# A minibinder for UPF0291 protein LBUL_1264

The binder covers a largely helical surface of UPF0291 protein LBUL_1264 from Lactobacillus delbrueckii subsp. bulgaricus, where hydrophobic side chains lie among charged and polar ones.

Target sequence: MTEADQVRKRINELYKKKQESGLTEVEEAERKELHKQFIANFRAGFKQQLDSLVIVDDQGKDVTPDKAKQIQKKKVLR

Starting binder, 69 residues: SPYSPSLELVLELDEDTGILTITVYFVVGGVEEELVRVRMPVDAFARLENPEAVIYDTLDRAKRKLLNQ

Modelled complex:
Amino acid sequence: MTEADQVRKRINELYKKKQESGLTEVEEAERKELHKQFIANFRAGFKQQLDSLVIVDDQGKDVTPDKAKQIQKKKVLR
Amino acid sequence: SPYSPSLELVLELDEDTGILTITVYFVVGGVEEELVRVRMPVDAFARLENPEAVIYDTLDRAKRKLLNQ
């Protein structure tokens, strides 16, 4: 079980307890810290996966250069 | 090329409300365009069977929106 899985499991335990009986101040602080840790794990994981972008149409054509030209035309509005 | 286009994925957590915002931008040469923005409680995100699927679906939606422009 990964660290991210352990954080998620604890978040879900605290959510269930909050629904059933409520949380103490200490438990609420733990929950907020776990939320931050959980999202930080996603940021780190997806940073590694976003370095290669290819945009293909329904015909399999790489249209990435055409789309880059379109956005750069927009920045002329100064 | 020095101006290779990219997607930028931004995850923002509002600590007071517990709302997660997932935004995908198209970026070329310092110019950016917001493509898709999704918001949900982080507790709901954590309860999903596969939270990673939300990220992949958001990226896919952003790519499709870019194609249809």

All structures and binding outcomes here are computational predictions, and none has been measured experimentally.

Initially, the binder's first strand and both helices share a hydrophobic patch formed by target F38, I39, F42 and F46. Each design mutates the incumbent, the best binder so far. Residues belong to the binder unless labelled as the target's.

## Design 1: P5W, F45V and K63L

Q: Should I expect P5W, F45V and K63L to boost binding?

A: No, expect little change, so the incumbent stays. Loop residue 5 trades target T64 and A68 for target I55. In the first helix, the smaller V45 keeps target F38 but loses target I39 and F42. Residue 63 only grazes the target before and after. Gains and losses may offset each other.

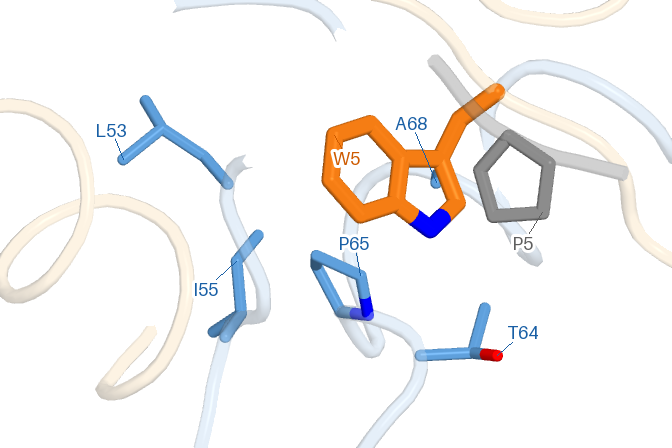
P5W, with the old side chain gray, the new one orange, and target residues including I55, T64 and A68 blue. Only one of the repeated predictions is pictured each time, with dashes for its possible hydrogen bonds; only those that persist from model to model count as bonds in the text.

## Design 2: Y3S and F26L

Q: Would you expect Y3S and F26L to help this binder engage the target?

A: No, predicted engagement seems unaffected, and neither is kept. Loop residue 3 loses a marginal contact with target Q72. On the second strand, F26 meets target L53, K67, A68 and I71, whereas leucine reaches only the last. The ring's broad coverage appears dispensable here.

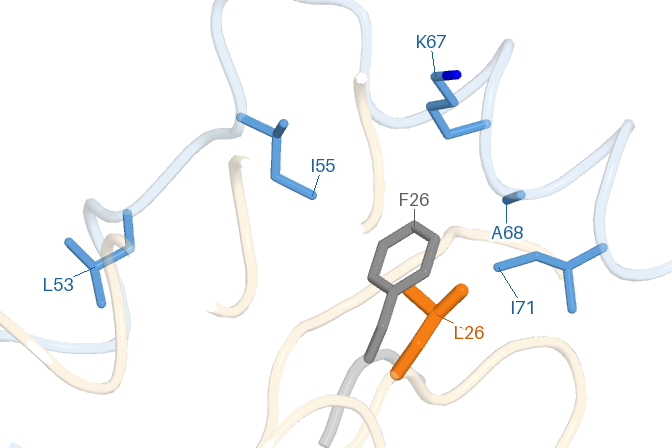
F26L beside target L53, K67, A68 and I71.

## Design 3: L13H and I55Y

Q: Is the interaction likely to be reinforced by L13H and I55Y?

A: No, it is probably undermined in the model, and the incumbent stands. On the first strand, H13 retains leucine's contacts with target H35, K36 and I39. In the second helix, Y55 keeps target F42 and F46 and adds target Q49. However, L9 loses target L50 and L11 loses target I39, so the pair may disturb neighboring packing.

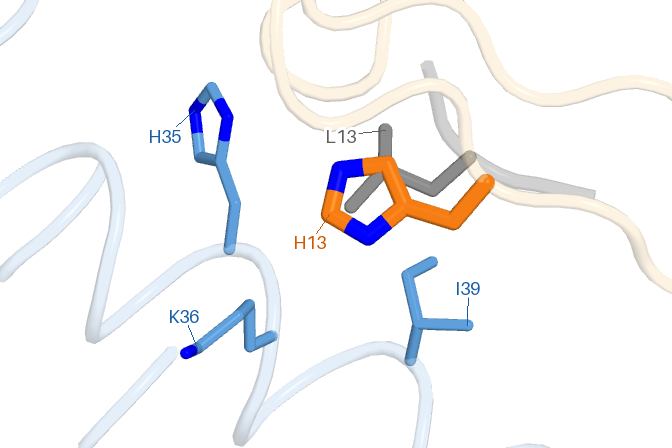
L13H beside target H35, K36 and I39.

## Design 4: E52V

Q: Is the E52V variant a stronger binder than the incumbent?

A: No, it is predicted to be weaker and is dropped. Either side chain at this second-helix position rests against target F42 and F46, but the binder shifts and L11 loses its backbone hydrogen bond to target R43. Valine might seem suited to aromatic neighbors, and the local contacts do not explain the decline.

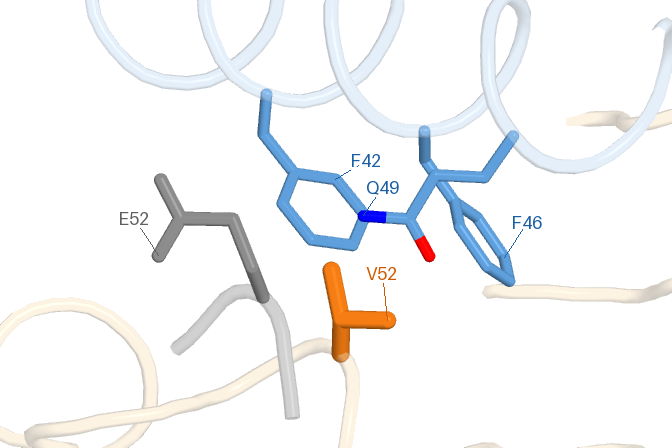
E52V near target F42, F46 and Q49, with the old binder overlaid on the new pose.

## Design 5: L11Y, V42Q and D43T

Q: Does binding rise after L11Y, V42Q and D43T?

A: No, predicted binding falls sharply, and all are discarded. In the incumbent, L11 sits against target I39, F42 and R43, and V42 against target H35 and I39. Its first-helix neighbor D43 forms a salt bridge with target R31 and a hydrogen bond with target H35. The variant cannot be placed reliably, so its contacts are unknown. Burying polar groups or removing the charge could each be costly.

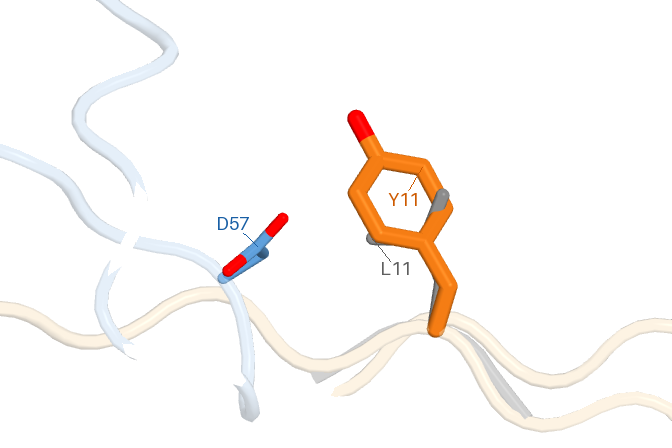
L11Y with target D57, the old binder superimposed on the new pose.

## Design 6: P5M, E12W and V31Y

Q: Is binding increased, decreased or unchanged by P5M, E12W and V31Y?

A: Essentially unchanged in the prediction, so none is retained. The binder repositions, bringing M5 to target K75. On the first strand, residue 12 exchanges a faint contact with target R43 for packing against target D58. On the third, residue 31 leaves target I71 and K75, suggesting that those contacts are replaceable.

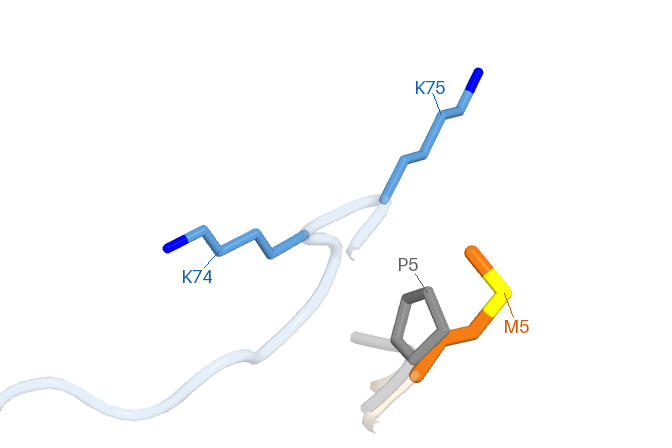
P5M near target K74 and K75, with the old binder overlaid on the new pose.

## Design 7: Y56F

Q: Should I expect Y56F to boost binding?

A: No, expect about the same binding, and tyrosine stays. Removing the hydroxyl from this second-helix residue eliminates a hydrogen bond to target Q49, while the ring remains against target F46 in a shifted pose. That bond seems to add little, perhaps because water can replace it.

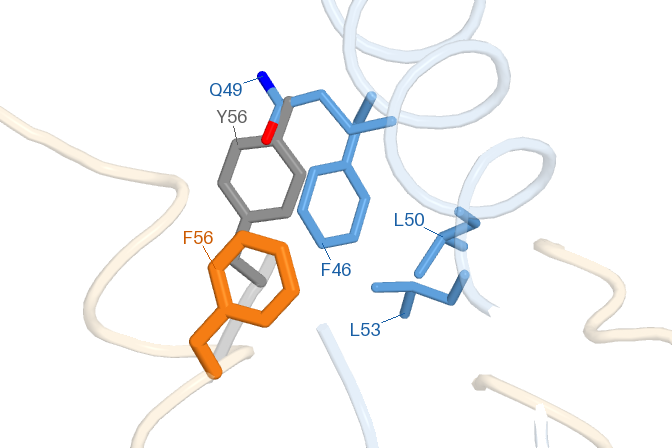
Y56F beside target F46, Q49, L50 and L53.

## Design 8: L11D, E12Y and Y56F

Q: Would you expect L11D, E12Y and Y56F to help engagement?

A: No, they are expected to hinder it and are set aside. In an altered pose, D11 keeps target I39 and forms a salt bridge with target R43, but loses target F42. Y12 reaches target R78, and F56 meets target F46, Q49 and L50. Since Y56F alone is predicted to be neutral, suspicion falls on the strand mutations, plausibly on placing a charge beside the hydrophobic patch.

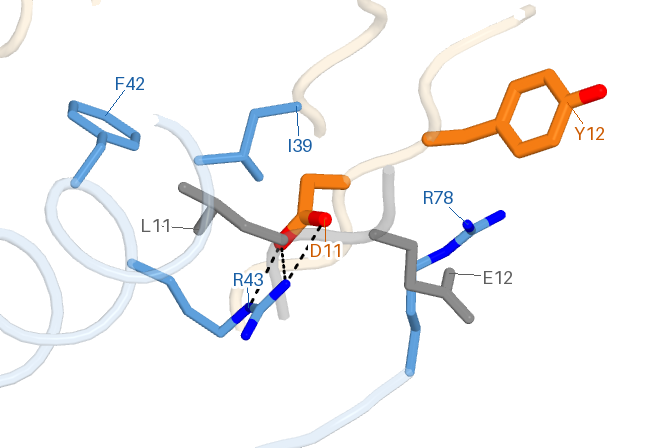
L11D and E12Y with target I39, F42, R43 and R78.

## Design 9: L11F and L13H

Q: Is the interaction likely to be reinforced by L11F and L13H?

A: Yes, reinforcement is predicted, and this becomes the incumbent. F11 lies against target F42 and R43, preserving the backbone hydrogen bond to the latter but losing target I39. H13 keeps leucine's partners, and A46 gains target I11. A nonpolar ring may suit the target's neighboring phenylalanine and arginine, though neither mutation is tested alone.

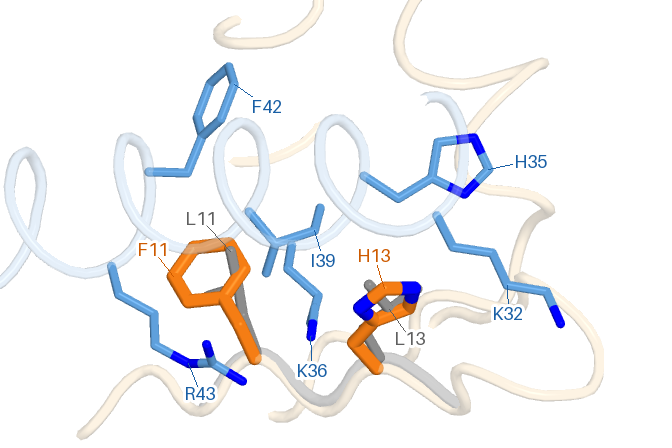
L11F and L13H with target H35, K36, I39, F42 and R43.

## Design 10: H13L, Y56R and T58A

Q: Is the variant with H13L, Y56R and T58A stronger than the incumbent?

A: No, it is computed to be roughly equivalent and is not adopted. L13 keeps target H35 and K36 but loses target I39. R56 contacts target F46 as tyrosine does, and second-helix residue 58 has no stable partner either way. Histidine 13 therefore looks nonessential.

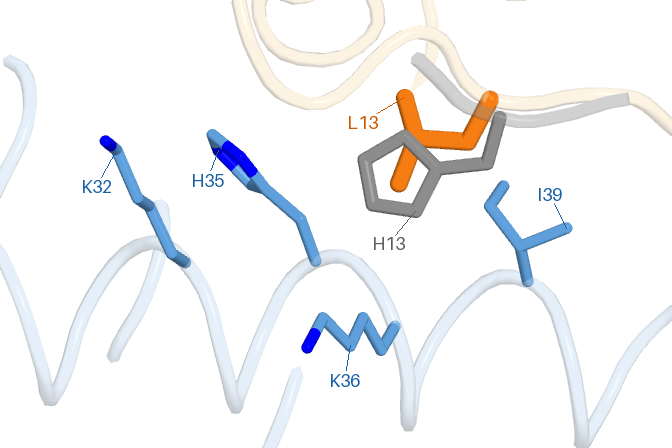
H13L beside target K32, H35, K36 and I39.

## Design 11: T58S

Q: Does binding rise after T58S?

A: Yes, predicted binding rises slightly, and T58S joins the incumbent. Neither threonine nor serine touches the target consistently. The binder moves, with L7 gaining target I55 and L9 gaining target K47 and L50, while F11 loses its backbone hydrogen bond. Any benefit appears indirect.

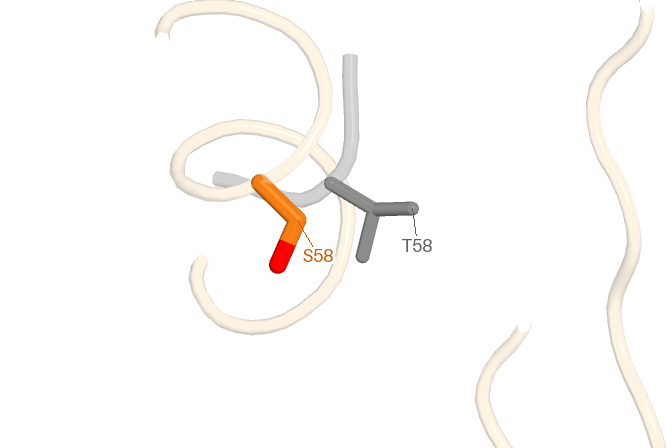
T58S, with the old binder overlaid on the new pose and no target residue near enough to draw.

## Design 12: F45L, N50D and A62V

Q: Is binding increased, decreased or unchanged by F45L, N50D and A62V?

A: Increased, according to the model, and all are carried forward. L45 retains target F38 and F42. Loop residue 50 still lacks a regular partner, while V62 in the second helix now brushes target L53. The pose adjusts, bringing I22 and V24 onto target F46. A smaller residue 45 may let the second strand approach, but the credit cannot be divided.

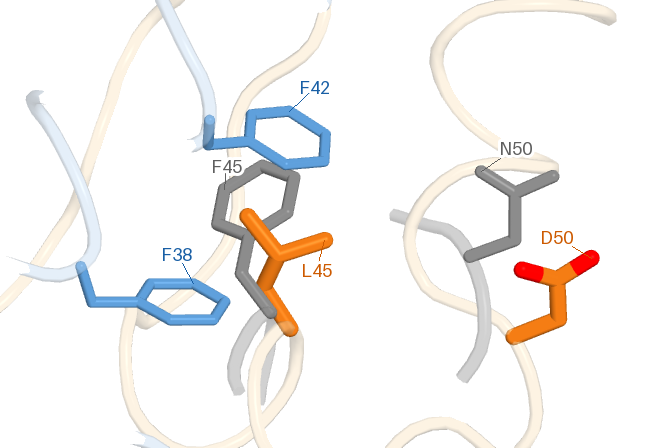
F45L and N50D with target F38 and F42.

## Design 13: F11L, H13L and L45F

Q: Should I expect F11L, H13L and L45F to boost binding?

A: No, expect a decline, so the incumbent holds. F11 now spans target I39, F42, R43 and F46, and leucine misses the last. Residues 13 and 45 keep their partners, but the binder shifts and I22 and V24 also leave target F46. Reduced packing around that ring is a plausible cause.

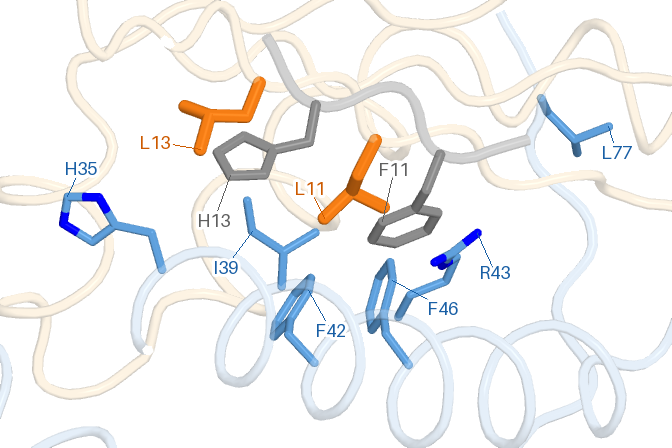
F11L and H13L with target H35, I39, F42, R43 and F46.

## Design 14: K63L

Q: Would you expect K63L to help this binder engage the target?

A: No, it is predicted to hinder engagement greatly and is rejected. In the second helix, K63 rests against target I55, whereas leucine merely skims target L53. The binder moves, and F11 and I22 lose target F46. Design 1 includes K63L without a predicted net penalty, so lysine's value probably depends on the pose and the accompanying mutations.

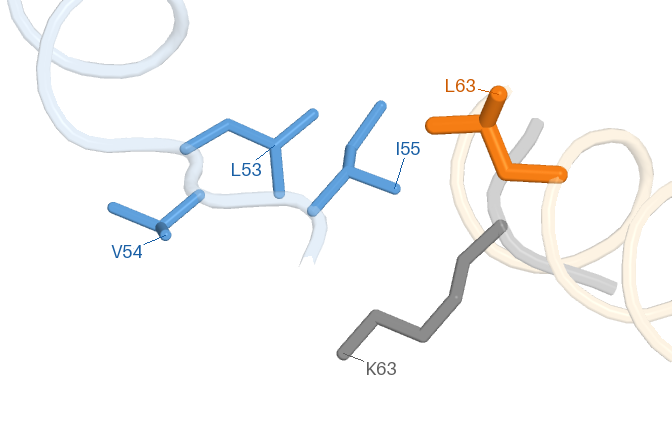
K63L beside target L53, V54 and I55.

## What this target wants

The overall best is design 12, predicted to bind far better than the start. It carries L11F, L13H, F45L, N50D, T58S and A62V.

Final sequence: SPYSPSLELVFEHDEDTGILTITVYFVVGGVEEELVRVRMPVDALARLEDPEAVIYDSLDRVKRKLLNQ

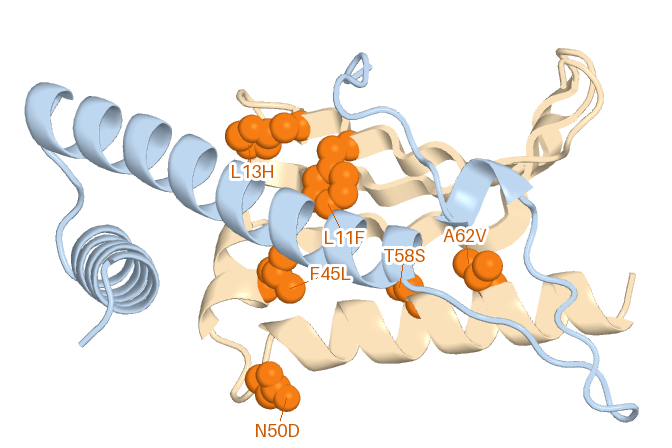
The final complex, with the target pale blue, the binder pale orange and side chains that differ from the start as orange spheres.

The predictions favor hydrophobic coverage of target F38, I39, F42 and F46, supplied by phenylalanine at 11 and aliphatic side chains at 9, 22, 24, 42, 45 and 55. The favored model also keeps polar anchors: acidic D43 and E15 pair with target R31 and K36, respectively, and the A46 backbone hydrogen-bonds to target R8 and N12. Serine is slightly preferred to threonine at 58, while 13 and 56 appear more tolerant.

The predictions argue against valine at 52, leucine at 63 in the final setting, and probably the combination containing tyrosine at 55. They also disfavor the combinations that put polar side chains at 11 and 42 or remove the charge at 43.